The site on this type II toxin-antitoxin system VapC family toxin posed a problem of mixed chemistry. Nonpolar side chains on its strands and a helix lay among serine and threonine hydroxyls and loops bearing arginine and aspartate, so a binder had to meet greasy, polar and charged surfaces at once.

Target sequence: MIYLDTSAVVKLLRRETETDALVKHLDAHPDHNLLTSALTTVEATRALTAIGAADVAARAIRRSDHIEIGDSTIPAVSVTATVLDLARTVPPAVLRSLDAIHLATALLAGDDLHHLITYDKRMIAAAEAVGLRTSTPS

Starting sequence of the 66-residue helical minibinder: MTPEERKELVRRLEPELINAALEFAAKLKASGGEELEEFRKEFRKVLASGDPEVYAAFIEYIRREA

Predicted complex (target, then binder):
């Protein structure tokens, strides 16, 4: 599986400079299912709304358990007690709570996780410190 | 079932499958990790099938074993 945090998912929902590289990267890994958090449905909706793209969010995010991108879907993992328990203790202690939930969700996949895609430098550092591979296609 | 109804069922079951499997794998790991690798192998096969009947059967299996 490949985990995408909110920074990566938003680039798939609304074209940005990095979007073409991100799509090419995902197309190079067709045998890996995509994964995100239910938290992403909240963060992406709010981010898109803030830039006047609420219609994009409404089409892509009709439920909290997946995100629709073209003909594909990204399943969104629930923020369960298991995820929250892991998020409380995932290093580093200074990691923002929402980023800790993303990292904990990715760690929950264990050996099924191939790598994490993020554009947040703090998330890159935190993920690599706990042994997850990261990619930032640009 | 129409092809569109089948596609919609996969969309609904895939998140449930992944959520159930990740929670169950976490429980197996917390219990000392016995059967964890075998479970993950079966989960990967089920997910790769793209088949809503296989998804539903595996979800039911997880619920029985939990």

All structures and outcomes described here were computed, and no variant was judged on a measured affinity. Each variant was made from, and compared with, the parent sequence, meaning the best design up to that point. Substitutions always refer to the binder.

L22D placed an aspartate in the binder's first helix, where leucine had rested against target L108 and A109. By the model, this variant was far less likely to bind. It could not be placed reliably on the target, so its contacts were unknown. The substitution probably removed useful nonpolar surface while bringing a charge to a patch that could not compensate for its loss of water.

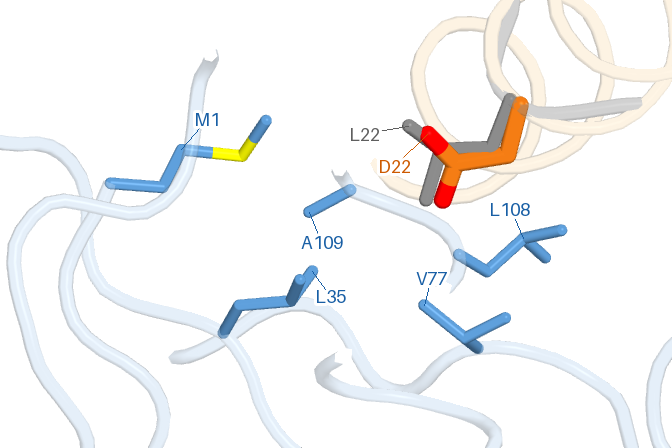
L22D is overlaid on the parent's pose, with the old side chain in gray, the new one in orange, and target M1, L35, V77, L108 and A109 in blue. These views use one predicted model apiece and draw its polar contacts as dashes; a bond that most other predictions lack is treated as absent in the text.

L22E exchanged the same leucine, the neighbor of target L108 and A109, for a longer acidic residue. The substitution was predicted to be very harmful, and again no dependable binding geometry emerged. An extra methylene group evidently did not make a carboxylate acceptable here.

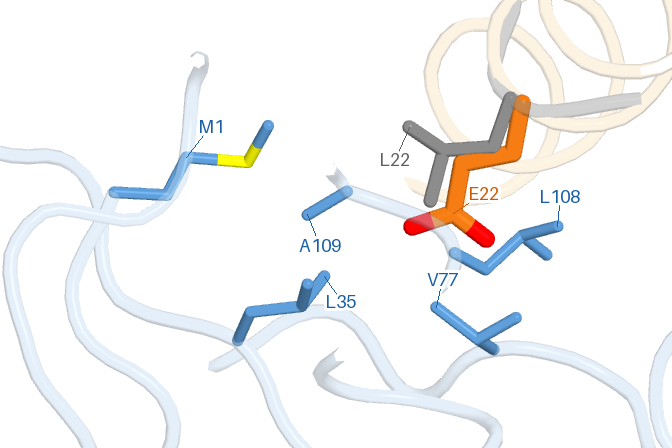
L22E is overlaid on the parent's pose beside target M1, L35, V77, L108 and A109.

L9E changed a first-helix leucine that had no persistent contact with the target. It was predicted to be harmless but offered no gain, and the parent sequence was retained. The glutamate also stayed clear of the target, although binder E23 lost its close packing against target T80. The contrast with position 22 suggested that the cost of replacing leucine with an acid depended on location.

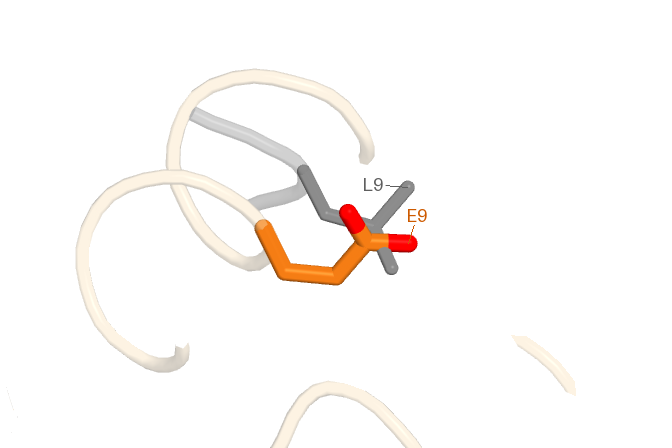
L9E is shown with no target residue close enough to draw.

P15A replaced a first-helix proline that lay against target D65 and P75. The variant was more likely to bind, by the model, and became the parent sequence. Alanine kept only the D65 contact, and binder I18 lost touch with target L35. However, binder E8 and R11 formed salt bridges with target R62 and E68, respectively, though E8 also came near the like-charged E68. Proline lacks the backbone hydrogen that helices use for hydrogen bonding, so its removal may have let the helix settle into a better position.

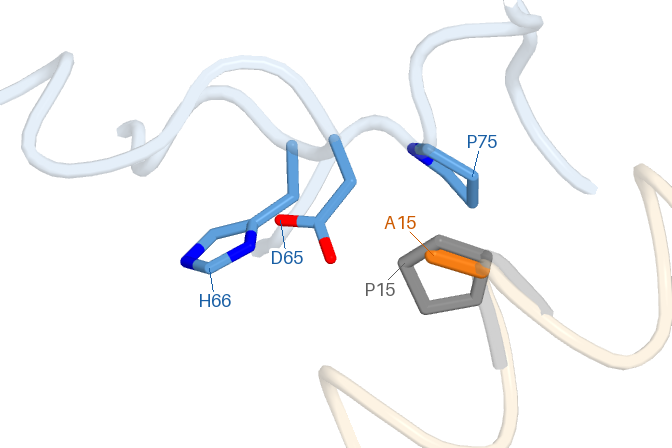
P15A is shown with target D65, H66 and P75.

E23N altered a first-helix glutamate that formed hydrogen bonds with target T80 and T82. This substitution was predicted to be harmful. Asparagine only grazed T80, probably because it was too short to reach both hydroxyls. Elsewhere, binder R44 drew against target D112, but the salt bridges from binder E8 to target R62 and from binder R40 to target D112 were lost, as was the contact of binder R12 with target R63.

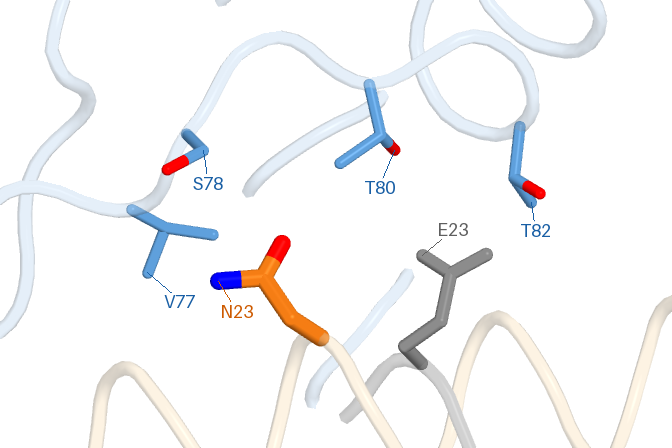
E23N is shown with target V77, S78, T80 and T82.

E23L put a nonpolar residue in place of the same hydrogen-bond partner of target T80 and T82. The model rated the variant less likely to bind. Leucine touched both threonines but could not hydrogen-bond to them, which suggested that filling the space was not enough. Glutamate stayed in the parent sequence.

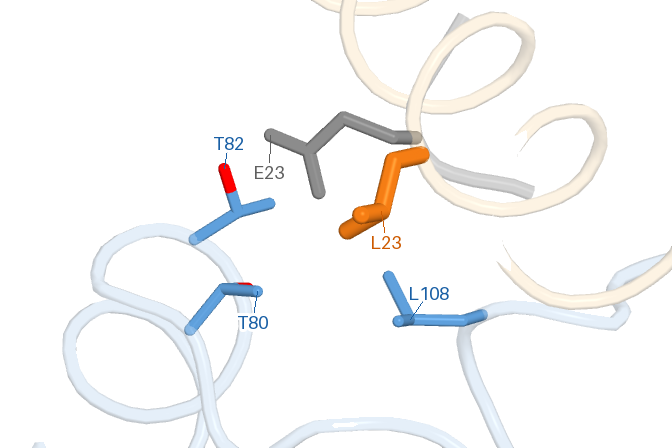
E23L is shown with target T80, T82 and L108.

In the second helix, R44H replaced an arginine that formed a salt bridge with target D112. The predicted effect was neutral, and the substitution was not kept. Histidine lay against D112 and formed a hydrogen bond with it, apparently an adequate exchange for the ion pair.

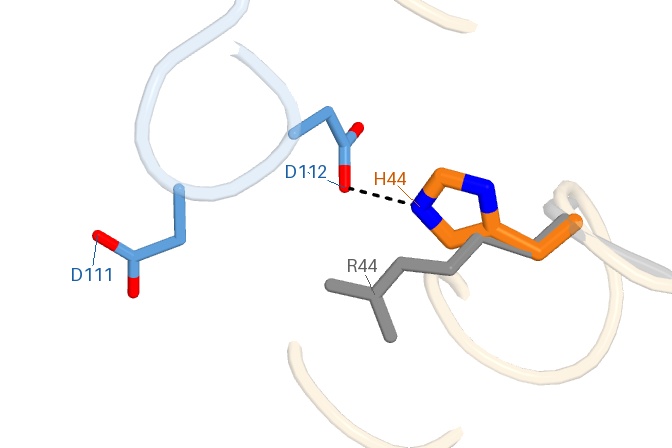
R44H is shown with target D111 and D112.

I18V removed one carbon from a first-helix side chain that contacted target M1 and P75. It was predicted to be helpful and was carried forward. Valine preserved both contacts, while binder L22 gained one with target L35. The smaller residue may have allowed the nearby leucine to seat more fully on the nonpolar patch.

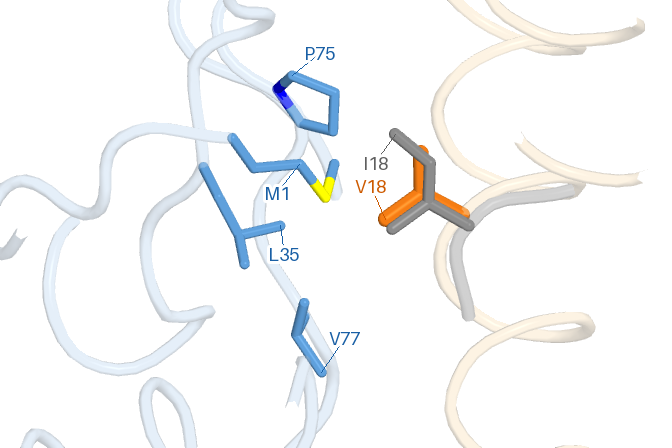
I18V is shown with target M1, L35, P75 and V77.

R63K exchanged one basic residue for another in the binder's third helix, where the arginine had no lasting target contact. The variant was about as likely to bind as the parent sequence, by the model, and was set aside. Lysine found no partner on the target either, consistent with a conservative change away from the interface.

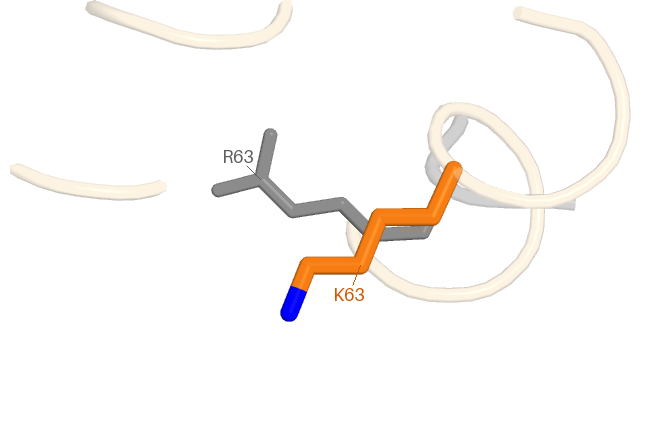
The binder's R63K substitution is shown with no target residue within drawing range.

E14L/A25M combined two first-helix substitutions, at a glutamate that touched target P75 and an alanine with no regular target contact. Together they were predicted to be helpful, and both entered the parent sequence. Binder L14 covered target T73 as well as P75, whereas M25 only brushed target A109 and D112. Binder R40 lost its contact with target G110 and traded its salt bridge to target D111 for close packing and a hydrogen bond to that residue's backbone. Leucine plausibly suited the uncharged strand surface better than glutamate, but neither substitution was tested alone, so the gain could not be assigned to one.

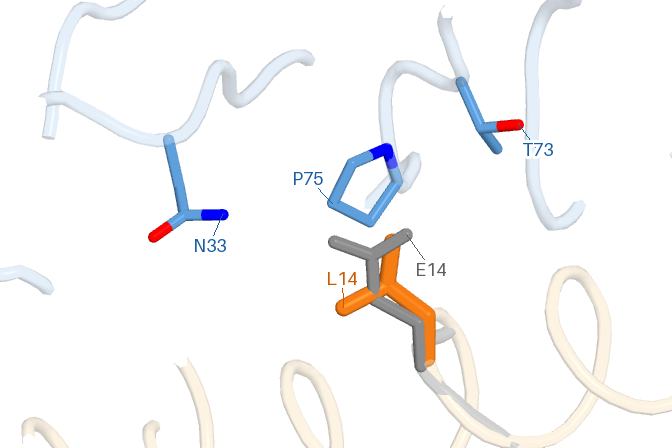
E14L is shown with target N33, T73 and P75.

A20L enlarged a first-helix alanine that did not consistently reach the target. The model found it harmless but of no benefit, and the parent sequence stood. Leucine made no lasting contact either, so its added nonpolar surface presumably went unused at the interface.

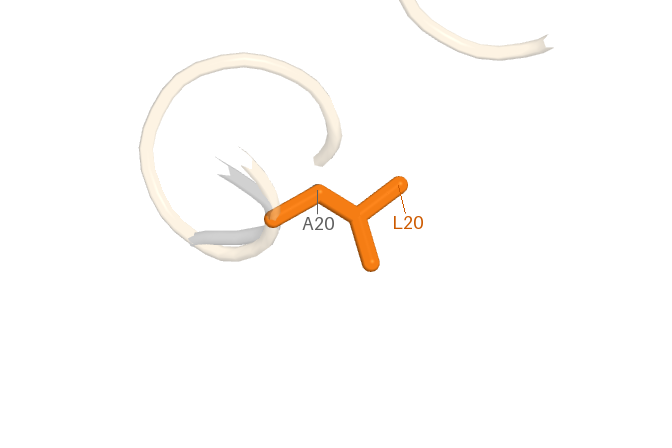
A20L is shown with no target residue near enough to appear.

N19M replaced a first-helix asparagine that lay against target V77 and formed hydrogen bonds with the backbone of target A76 and S78 and with the S78 side chain. The variant was far less likely to bind, by the model. Methionine touched V77 and S78, and binder E23 fitted more closely against target T80, but the asparagine's hydrogen bonds were gone. An amide can both donate and accept such bonds, whereas methionine probably covered these polar groups without satisfying them.

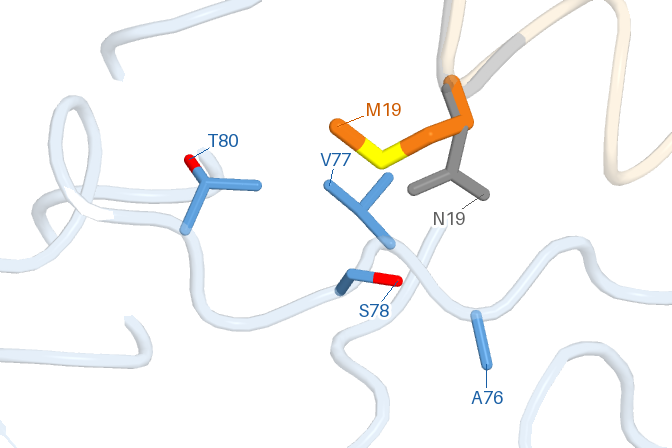
N19M is shown with target A76, V77, S78 and T80.

L47A shortened a second-helix leucine that leaned on target N33. The change was predicted to be harmful. Alanine scarcely reached N33, binder V18 and F43 both lost target M1, and binder L14 lost target T73, although binder L22 gained target V77. These scattered losses suggested that the leucine helped position both helices on the target.

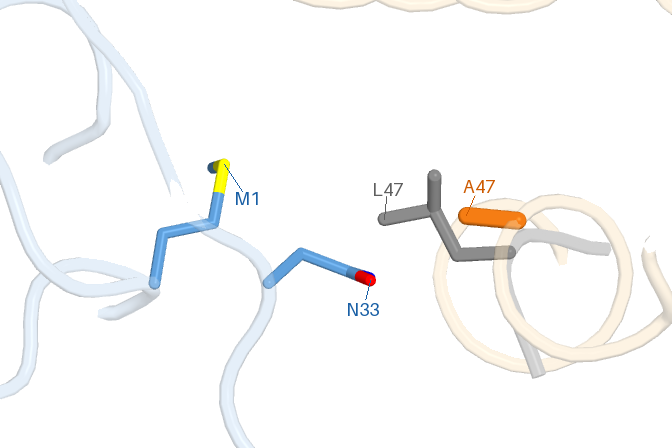
L47A is shown with target M1 and N33.

F43Y added a hydroxyl to the second-helix ring that sat against target M1. By the model, binding became less likely. Tyrosine made only a glancing contact with the methionine, perhaps because the ring had to shift to give its hydroxyl room or access to water.

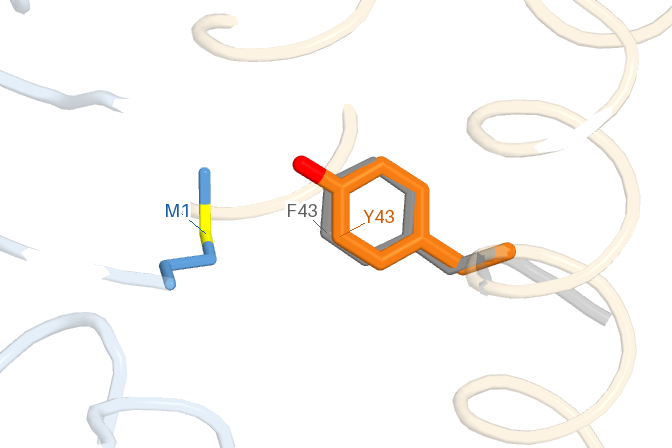
F43Y is shown with target M1.

L22V introduced a smaller nonpolar residue where leucine now contacted target L35, L108 and A109. It was predicted to be harmful, though by a smaller margin than the earlier acidic substitutions. Valine kept L108 and reached target V77 but gave up L35 and A109. The position therefore appeared to need leucine's reach as well as its nonpolar character.

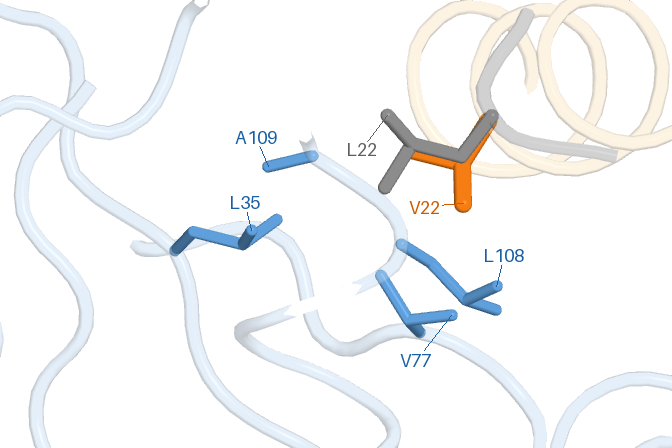
L22V is shown with target L35, V77, L108 and A109.

V18I restored the original isoleucine in place of the valine that touched target M1 and P75. The reversal was predicted to be harmless, with no advantage, so valine remained. Isoleucine kept only P75, and binder L14, R40 and L47 lost their packing against target T73, D112 and N33, respectively. The contacts did not explain the neutral outcome. Valine's earlier advantage may have depended on the surrounding sequence, which had since acquired E14L/A25M.

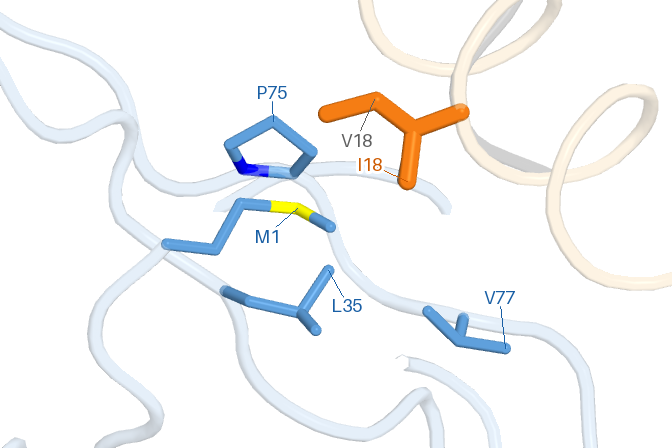
V18I is shown with target M1, L35, P75 and V77.

E8W replaced a first-helix glutamate that paired with target R62 while lying near the like-charged target E68. The model judged the variant about equally likely to bind, and it was not adopted. Tryptophan spread across target R62, R63 and H66. Binder R11 gained hydrogen bonds to target T73 and the backbone of target G70 and S72, while binder N19 lost contact with target V77. The new interactions may simply have balanced the salt bridge and packing that were given up.

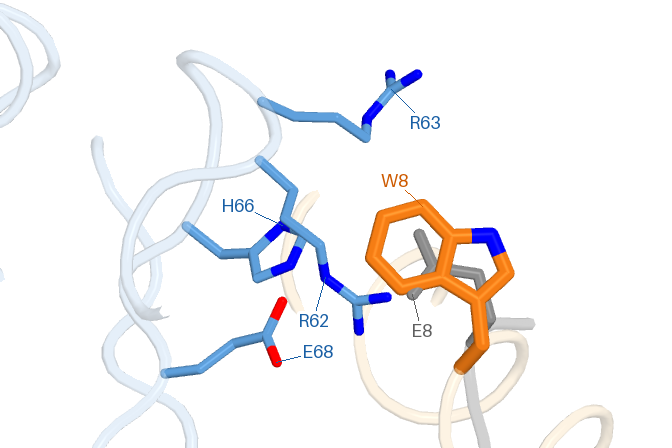
E8W is shown with target R62, R63, H66 and E68.

The best design overall carried E14L/P15A/I18V/A25M and was, by the model, far more likely to bind than the starting design. Its interface was predicted with confidence.

Final sequence: MTPEERKELVRRLLAELVNAALEFMAKLKASGGEELEEFRKEFRKVLASGDPEVYAAFIEYIRREA

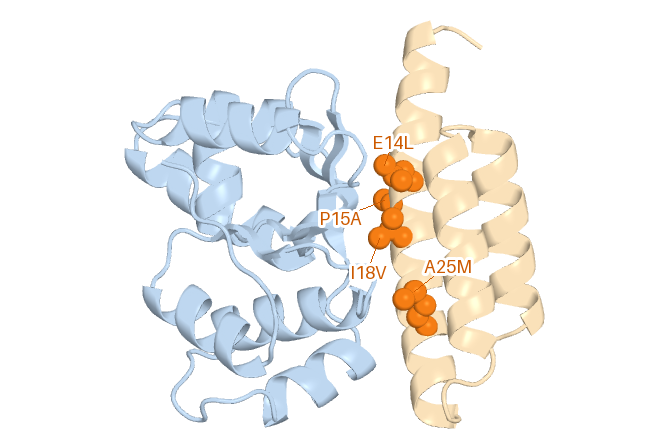
The final complex is shown with the target in pale blue, the binder in pale orange, and the side chains that differ from the start as orange spheres.

The predictions favored a binder whose first helix combined nonpolar packing with specific hydrogen bonds. The largest penalties arose at positions 22 and 19, which were best served by leucine against target L35, L108 and A109 and by asparagine bonded to target A76 and S78. Position 23 favored glutamate, an acceptor long enough to reach target T80 and T82. Alanine was preferred to proline at 15, and valine matched or bettered isoleucine at 18. Leucine at 14, over target T73 and P75, was favored in combination with methionine at 25.

On the second helix, the predictions favored phenylalanine at 43 against target M1 and leucine at 47 against target N33. The charged edges were more permissive, accepting arginine or histidine at 44 and glutamate or tryptophan at 8, while single substitutions away from the interface gained nothing. The changes to avoid, by the model, were above all an acid at 22 or loss of the hydrogen-bonding amide at 19, followed by smaller side chains at 22 or 47, a shorter or nonpolar residue at 23, and a ring hydroxyl at 43.